# Substitutions at the interface between an antibody Fv and a DUF503 protein

The target is a DUF503 domain-containing protein from an unclassified bacterium. The site bound by the antibody Fv comprises two helical stretches and an adjoining loop.

Target sequence: MDDVRIYTGTLIADLLYSSARSLKERRGPLRAISQRLRNNDFAVAQVGPADRVQRVFLAVTAVSGREGLLQKRLDEAERIIFAGEFEVADLRRVITSETFHSY

Starting design: VH: QVKLVQSGAEVKKPGASVKVSCKASGYDVRYLVIAWVRQAPGQGLEWIGEIFPKSDSTNYAQKFQGRATMTADTSTSTVYMELSSLRSEDTAVYYCARHISTYGHLDVWGQGTTVTVSS VL: DIQMTQSPSSLSASVGDRVTITCQASQDIGDYLNWYQQKPGKAPKLLIYYASSLQSGVPSRFSGSGSGTDYTFTISSLQPEDIATYYCQQGLRPPLTFGGGTKVEIK

Computed backbone of the complex, before any changes:
């Protein structure tokens, strides 16, 4: 049976920027890390509360036809996030899969 | 204030291996990406590769695939770069540096380790 | 691999002169271009990141500009302590690659 398989994975990052004193001071660093992730072909969105000066939540998503490759892609995103300018307070990985029949 | 302190100078014969250490302080080394860059005498800078200890993720320039091995010992806050099958052209100063992902820049550098390969 | 061509390879200028160094990438690097200073016997030091952003603690006489494949580093008024070799580096994707360097000397 030659099924079509799709794996979708999301990192949800709880990020701290303790030196920021306003949302304006956080905006540049937030744009920079988001753009770096997009340049590496991730989908990126700020999620959750937007009014916390020193705390932001990012969702970072990838898709693959192979779970092993997806996990490696998410490891790449994790590396980018940890090597960025934000402290990582929490990071969660959510993977979902779908199978549908084709040829 | 991350600081990177490297091991001392090495003299090796062709065909030997060398292992250079880079000790990080001021931050948990698990969460750093540490790059290795070398500079032959009178030459420019050459990126060898990098390691992210948390996931044991390594990336090597093609020229060094199979000869360079990067490892970490998080209990001592130290990363290592081992270069095997040394030749005279591997004579260089070897630097470790912190890679900041945002713009792909190297903002903190170790002091360098001179490796001399001579017969 | 992204190749970085830096020019000139060396230059000599007087104190107070404006110094310009150029760096050309083999493909569009999206402003992911960083500049380093290296004095003899020392590790490189980051001066400029993201084409034009000044690293903390770096004097304002240093600046960067450019886009796409063509980037410029400028010292507005050369000082004696600026004797060094300067390197550009692309930060878009591994392998991280450097220009060949520009040695700056005082006449």
């Amino acid at each position: 049976m030659d099924d079509v398989r799709i794996y979708t994975g999301t990192l949800i990052a709880d990020l701290l920027y303790s030196s920021a004193r306003s949302l304006k001071e956080r905006r540049g660093p937030l744009r920079a890390i988001s753009q770096r992730l997009r340049n590496n072909d991730f989908a990126v969105a700020q999620v959750g509360p937007a009014d916390r000066v020193q705390r932001v939540f990012l969702a970072v998503t990838a898709v693959s036809g192979r779970e092993g490759l997806l996990q490696k892609r998410l490891d790449e995103a994790e590396r980018i996030i940890f090597a960025g300018e934000f402290e990582v307070a929490d990071l969660r990985r959510v993977i979902t899969s779908e199978t549908f029949h084709s040829y | 204030q991350v600081k990177l302190v490297q091991s001392g100078a090495e003299v090796k014969k062709p065909g030997a291996s060398v292992k250079v250490s880079c000790k990080a302080s001021g931050y948990d080394v698990r969460y750093l990406v540490i790059a290795w860059v070398r500079q032959a005498p009178g030459q420019g800078l050459e990126w060898i590769g990098e390691i992210f200890p948390k996931s044991d993720s390594t990336n090597y320039a093609q020229k060094f695939q199979g000869r360079a091995t990067m490892t970490a010992d998080t209990s001592t806050s130290t990363v290592y770069m081992e270069l095997s099958s040394l030749r005279s052209e591997d004579t260089a100063v070897y630097y470790c540096a912190r890679h900041i992902s945002t713009y792909g820049h190297l903002d903190v550098w170790g002091q360098g380790t001179t490796v001399t390969v001579s017969s | 691999d992204i190749q970085m061509t830096q020019s000139p390879s060396s230059l000599s200028a007087s104190v107070g002169d404006r110094v310009t160094i150029t760096c050309q990438a083999s493909q569009d690097i999206g402003d992911y271009l960083n500049w380093y200073q290296q004095k003899p016997g020392k590790a490189p030091k980051l001066l400029i990141y993201y084409a034009s952003s000044l690293q903390s603690g770096v004097p304002s006489r240093f600046s960067g500009s450019g886009s796409g494949t063509d980037y410029t580093f400028t010292i507005s008024s050369l000082q004696p302590e600026d004797i060094a070799t300067y390197y550009c580096q692309q930060g878009l994707r591994p392998p991280l690659t450097f220009g060949g360097g520009t040695k700056v000397e005082i006449k």

Every structure and binding outcome here is a prediction from a modelled interface, not a measurement. Numbering is sequential along each chain.

At the start, heavy-chain Glu50 and Lys54 form salt bridges with target Arg79 and Glu78, respectively, while heavy-chain Tyr31 and Phe52 rest against target Phe82. The backbones of CDR-H3 and CDR-L3 hydrogen-bond to target Arg36. This design is the first lead.

## 1. Heavy-chain H99L + light-chain L92N

Judged against the starting design, this mutant's predicted hold is firmer, and it becomes the current lead. Heavy-chain Leu99 only grazes target Ala83, as histidine did, and light-chain Asn92 retains the backbone hydrogen bond to target Arg36. Heavy-chain Lys54 gains packing against target Glu78, while light-chain Tyr32 loses its packing against target Asn39. These small shifts do not clearly explain the gain.

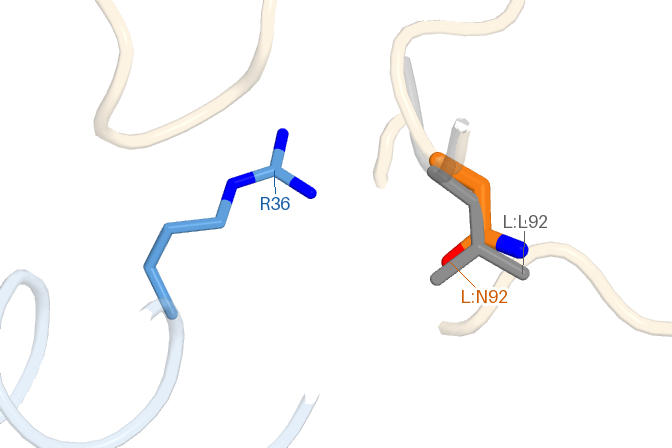
Light-chain L92N beside target Arg36, with the old side chain gray, the new one orange and the target blue. Here and below, any dashes link polar atoms that lie close in one sampled model; the text counts only contacts that most of the models share.

## 2. Heavy-chain Y31V + light-chain Y32K

Per the model, this pair probably lowers affinity sharply, so the lead stands. The heavy-chain tyrosine lay against target Phe82, and the light-chain tyrosine hydrogen-bonded to target Asn39. The mutant cannot be placed reliably, but lost aromatic surface and a new positive charge near target Arg36 are plausible causes.

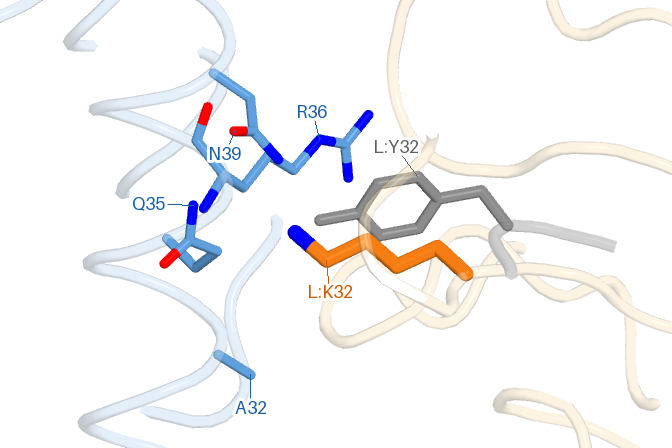
Light-chain Y32K with target Ala32, Gln35, Arg36 and Asn39.

## 3. Heavy-chain S101V + light-chain D31S

With both substitutions present, the hold is predicted to tighten greatly, and this mutant becomes the current lead. Heavy-chain Val101 gives up serine's hydrogen bonds to the backbone of target Ile80 and Gly84. It keeps its backbone bonds to target Arg36 and Ala83 and its packing against Ile80 and Ala83, a nonpolar patch that plausibly suits valine better.

Nearby, heavy-chain Ile100 and Thr102 gain packing against target Gly84 and Ile33, respectively, and heavy-chain Tyr103 gains a hydrogen bond to target Glu85. Light-chain position 31 makes no lasting contact before or after, so valine is the likelier contributor, although it is not tested alone.

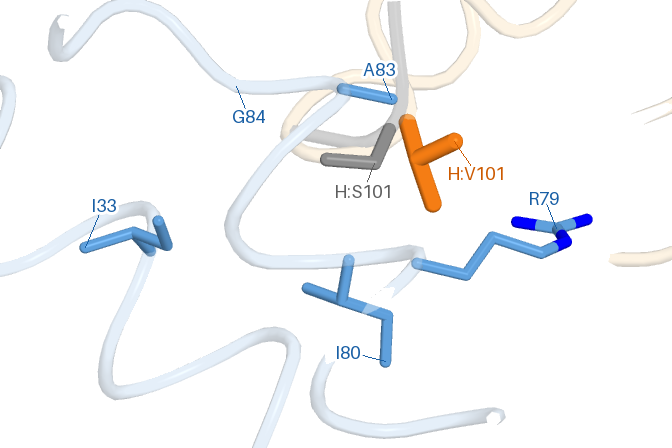
Heavy-chain S101V with target Ile33, Arg79, Ile80, Ala83 and Gly84.

## 4. Heavy-chain V101F + T102L

If these substitutions are applied, predicted binding drops steeply, and neither is kept. In the lead, heavy-chain Val101 and Thr102 fit against target Ile80, Ala83, Ala32 and Ile33. No dependable arrangement emerges for the mutant, perhaps because two larger side chains overcrowd this surface.

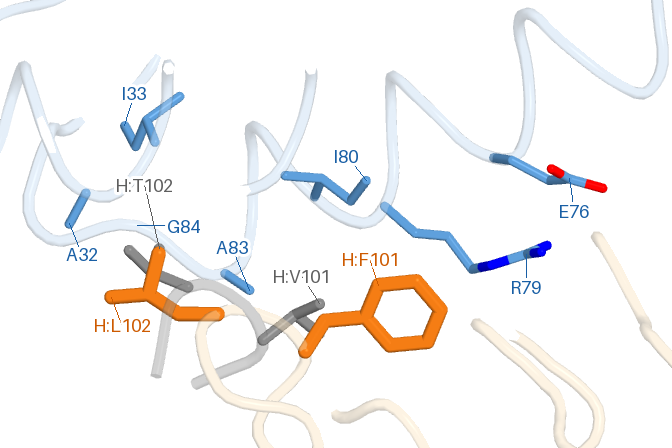
Heavy-chain V101F + T102L amid target residues including Ala32, Ile33, Ile80 and Ala83.

## 5. Heavy-chain R30K + L99F

Against the current lead, the modelled hold is neither clearly firmer nor looser, and the lead is unchanged. Heavy-chain position 30 has no stable target contact with either side chain. Heavy-chain Phe99 brushes target Arg79 as well as Ala83, apparently too lightly to matter.

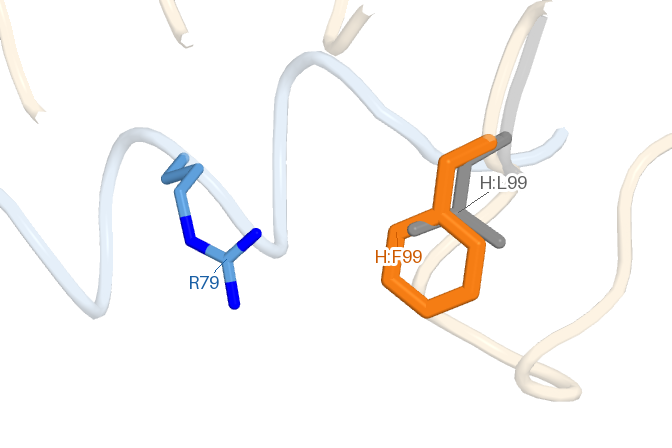
Heavy-chain L99F beside target Arg79.

## 6. Heavy-chain V101L + light-chain S31N

The model suggests that this pair leaves affinity about the same, and it is not adopted. Heavy-chain Leu101 preserves valine's contacts and also reaches target Arg79, while heavy-chain Ser55 loses the packing it has against target Asp75 in the lead. Light-chain position 31 remains unengaged. A modestly larger aliphatic side chain thus seems tolerated at heavy-chain position 101.

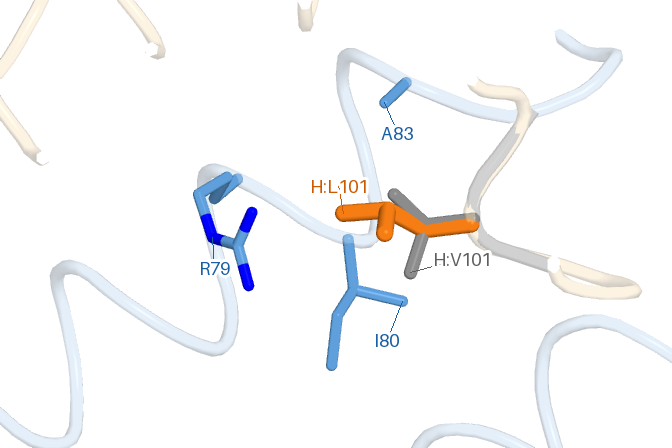
Heavy-chain V101L with target Arg79, Ile80 and Ala83.

## 7. Heavy-chain S55D + light-chain Y32F

With this pair in place, the hold is expected to loosen, and the lead is retained. Heavy-chain Asp55 puts a negative charge beside target Asp75, where serine was neutral. Light-chain Phe32 still lies against target Arg36 but lacks the hydroxyl that bonded to Asn39. Heavy-chain Lys54 also loses packing against target Glu78. Repulsion and the missing bond could each contribute.

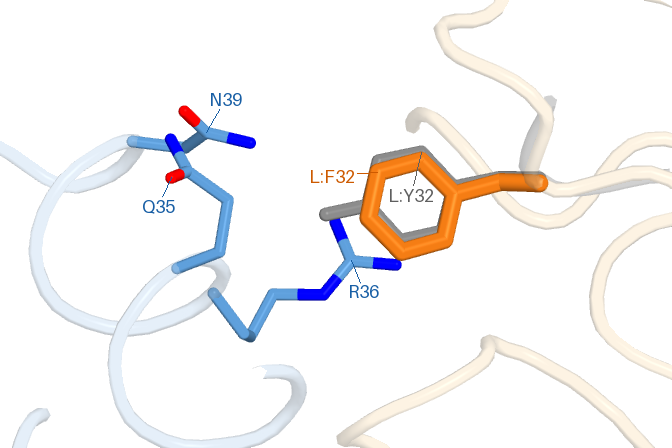
Light-chain Y32F with target Gln35, Arg36 and Asn39.

## 8. Heavy-chain K54P + I100S

When these substitutions are made, computed binding falls a long way, and both are discarded. Proline forfeits lysine's salt bridge to target Glu78 and its packing against Glu78 and Phe82. Heavy-chain Ser100 trades packing against target Gly84 for a hydrogen bond to Glu85, but heavy-chain Tyr103 loses its own bond to that residue, so the exchange may gain nothing. Heavy-chain Ser55 also leaves target Asp75.

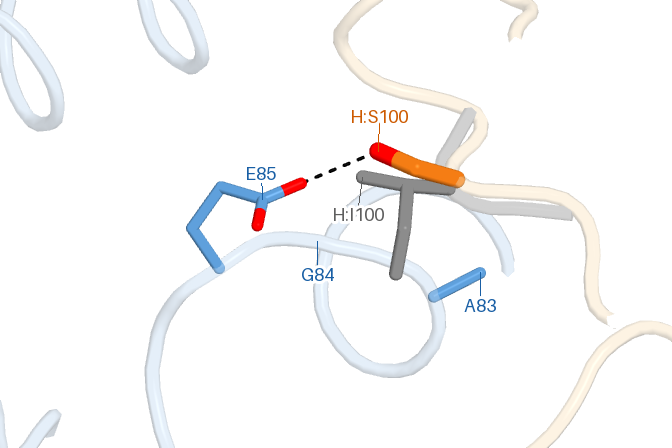
Heavy-chain I100S with target Ala83, Gly84 and Glu85.

## 9. Heavy-chain Y31F + F52L

Compared with the current lead, this mutant's predicted hold is far looser, and it is set aside. Heavy-chain Phe31 still meets target Phe82, whereas heavy-chain Leu52 keeps target Arg79 but no longer reaches Phe82. Heavy-chain Lys54 and Ser55 lose packing against target Glu78 and Asp75. The ring of heavy-chain Phe52 may therefore help seat the whole CDR-H2 loop.

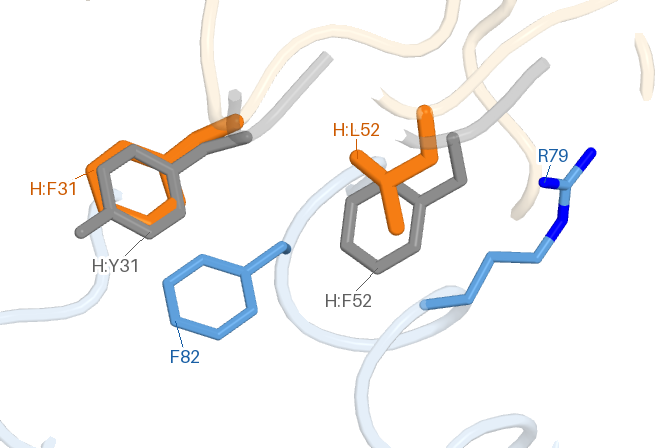
Heavy-chain Y31F + F52L with target Arg79 and Phe82.

## 10. Heavy-chain K54R + Y103Q

Per the model, these substitutions probably lower affinity, and the lead stays. Heavy-chain Arg54 keeps the salt bridge to target Glu78 and the contact with Phe82, but not the packing against Glu78. Heavy-chain Gln103 reproduces tyrosine's contacts with target Ala32 and Glu85.

The cost may lie in the surrounding rearrangement. Heavy-chain Val33 parts from target Arg79, and heavy-chain Thr102 loses its backbone bond to target Arg36. New packing of Thr102 against target Ile80 and Gly84, and a hydrogen bond from light-chain Tyr50 to target Arg31, apparently do not compensate.

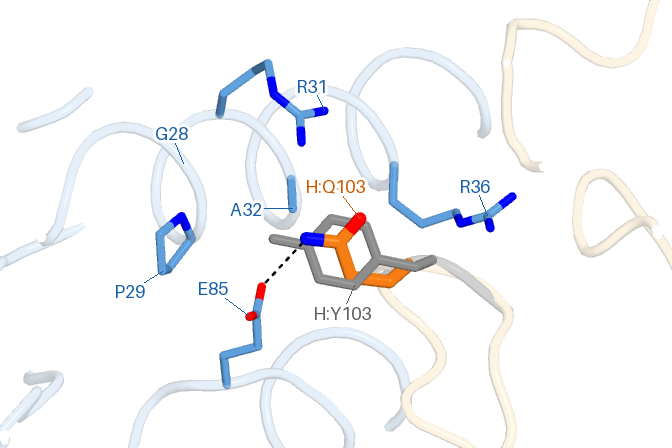
Heavy-chain Y103Q amid target residues including Arg31, Ala32, Arg36 and Glu85.

## 11. Heavy-chain F52W + light-chain N92D

Once this pair is introduced, the hold is predicted to loosen greatly, and it is not retained. In the lead, heavy-chain Phe52 lies against target Arg79 and Phe82, and light-chain Asn92 bonds to target Arg36 through its backbone. Tryptophan may be too bulky, but the mutant's placement is too uncertain to assign a cause.

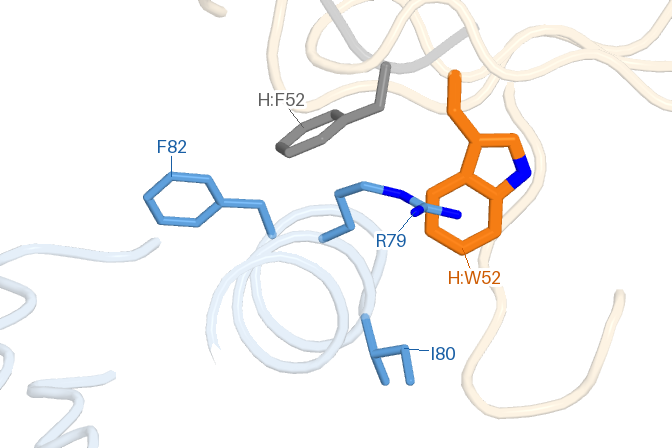
Heavy-chain F52W with target Arg79, Ile80 and Phe82.

## 12. Heavy-chain K54P + V101L

If this pair is applied, predicted binding goes down, and the lead is kept. Heavy-chain Leu101 again adds contact with target Arg79, and heavy-chain Ser55 again leaves target Asp75. Both changes are tolerated in mutant 6, which points to the proline and its lost contacts with target Glu78 and Phe82 as the likely cost.

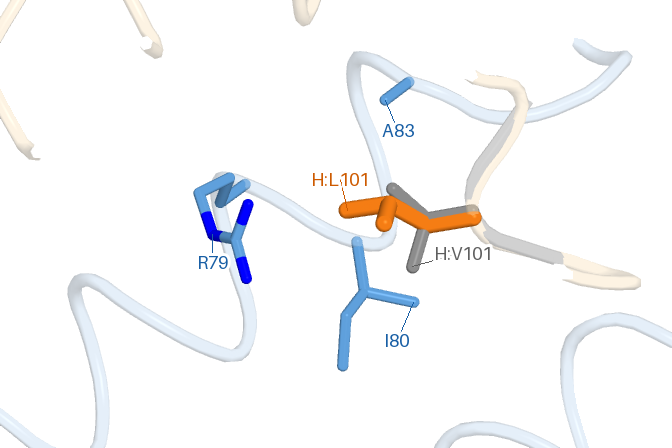
Heavy-chain V101L beside target Arg79, Ile80 and Ala83.

## 13. Heavy-chain V33K + Y103Q

Judged against the current lead, the computed hold is far looser, and neither substitution is carried forward. In the lead, heavy-chain Val33 touches target Arg79 and Ala83, while heavy-chain Tyr103 engages target Ala32 and Glu85. The mutant yields no trustworthy complex. Since glutamine preserves the latter contacts in mutant 10, a lysine crowded against positively charged Arg79 is the stronger suspect.

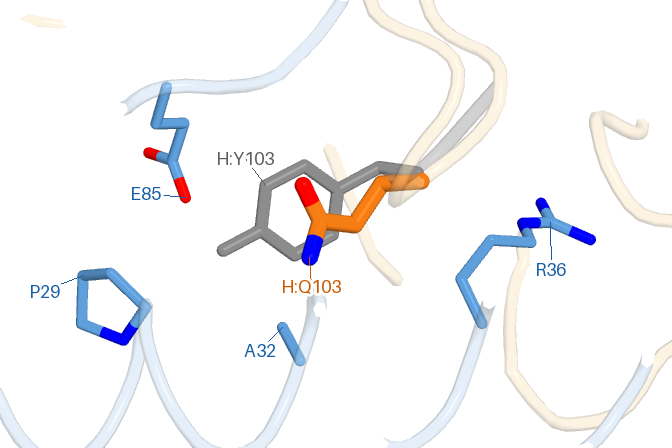
Heavy-chain Y103Q, laid onto the earlier design's pose, with target Pro29, Ala32, Arg36 and Glu85.

## 14. Heavy-chain E50L + G104T

According to the model, this pair probably reduces affinity severely, leaving the lead in place. Leucine cannot form glutamate's salt bridge to target Arg79, and threonine adds bulk where glycine only skimmed target Arg36. Either could be disruptive, and no reliable structure is available to separate them.

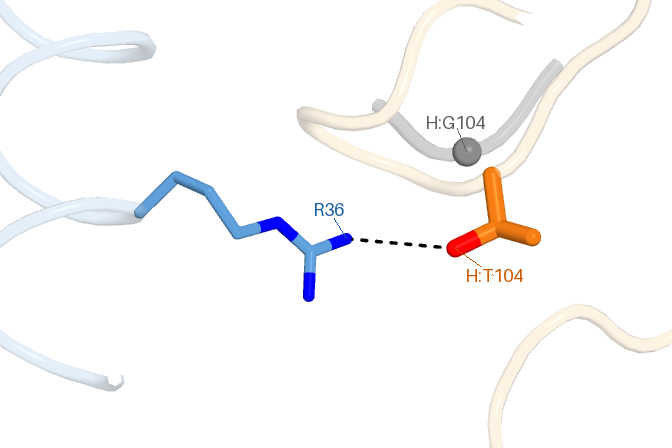
Heavy-chain G104T beside target Arg36.

## 15. Heavy-chain K54G + Y103L

With these substitutions present, the hold is expected to loosen greatly, and both are dropped. The binding geometry is unresolved. However, glycine lacks the side chain that engaged target Glu78 and Phe82, and leucine lacks a hydroxyl to offer target Glu85, so two separate anchors may be weakened together.

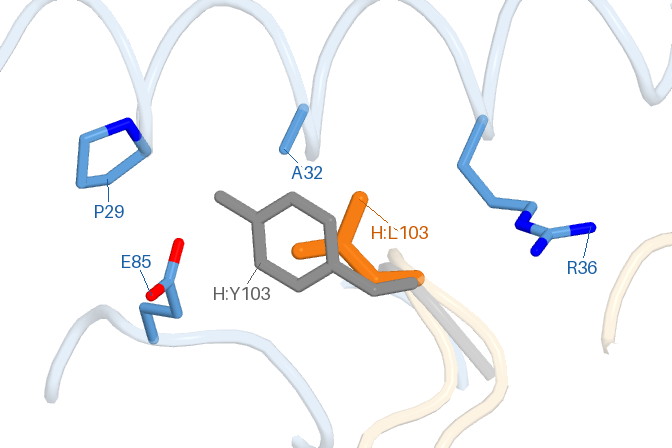
Heavy-chain Y103L with target Pro29, Ala32, Arg36 and Glu85.

## 16. Light-chain S31N + R93N

When this pair is applied, predicted binding stays roughly flat, and the lead is unchanged. Neither position contacts the target persistently before or after substitution, which fits the neutral result.

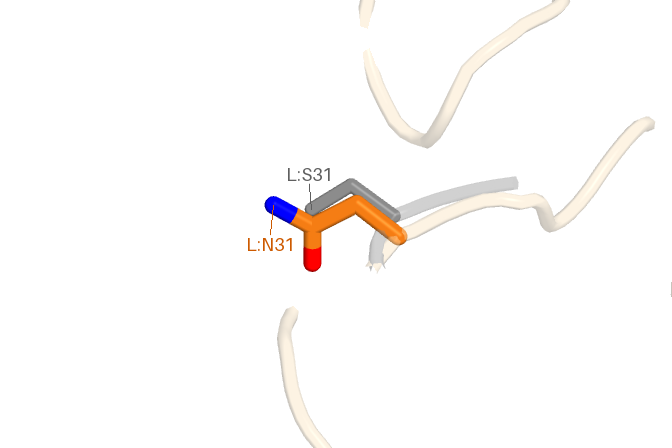
Light-chain S31N, with no target residue near enough to draw.

## What the predictions favor

The best design is mutant 3, which carries heavy-chain H99L + S101V and light-chain D31S + L92N. It is predicted to bind far better than the start, with a confidently modelled interface.

Final design: VH: QVKLVQSGAEVKKPGASVKVSCKASGYDVRYLVIAWVRQAPGQGLEWIGEIFPKSDSTNYAQKFQGRATMTADTSTSTVYMELSSLRSEDTAVYYCARLIVTYGHLDVWGQGTTVTVSS VL: DIQMTQSPSSLSASVGDRVTITCQASQDIGSYLNWYQQKPGKAPKLLIYYASSLQSGVPSRFSGSGSGTDYTFTISSLQPEDIATYYCQQGNRPPLTFGGGTKVEIK

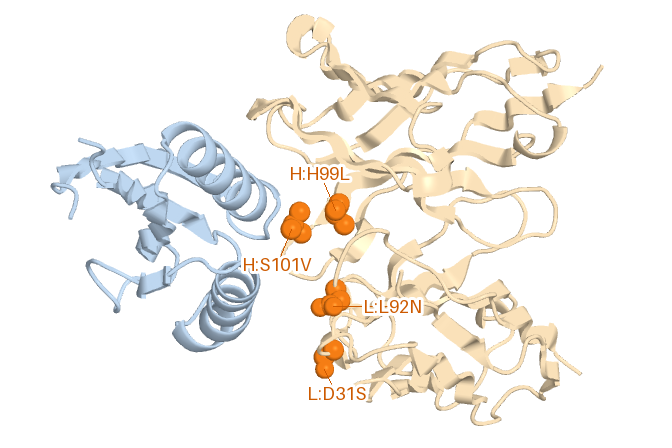
The final complex, with the target pale blue, the binder pale orange and side chains that differ from the start as orange spheres.

Because substitutions come in pairs, preferences at single positions are inferences. The predictions favor an aliphatic residue, valine or leucine, at heavy-chain position 101 against target Ile80 and Ala83, with compact heavy-chain Val33 and Thr102 on neighboring surfaces. They also favor aromatic rings against target Phe82, supplied by heavy-chain Tyr31 and Phe52.

Around this core, the favored polar pairings are heavy-chain Glu50 with target Arg79, heavy-chain Lys54 with target Glu78, heavy-chain Tyr103 with target Glu85, and light-chain Tyr32 with target Asn39. Backbone hydrogen bonds from both CDR3 loops hold target Arg36. Heavy-chain positions 30 and 99 and light-chain positions 31 and 93 appear more permissive. The predictions disfavor removing either salt bridge, placing like charges beside target Arg36, Asp75 or Arg79, resizing heavy-chain Phe52, and enlarging heavy-chain positions 101 and 102 together.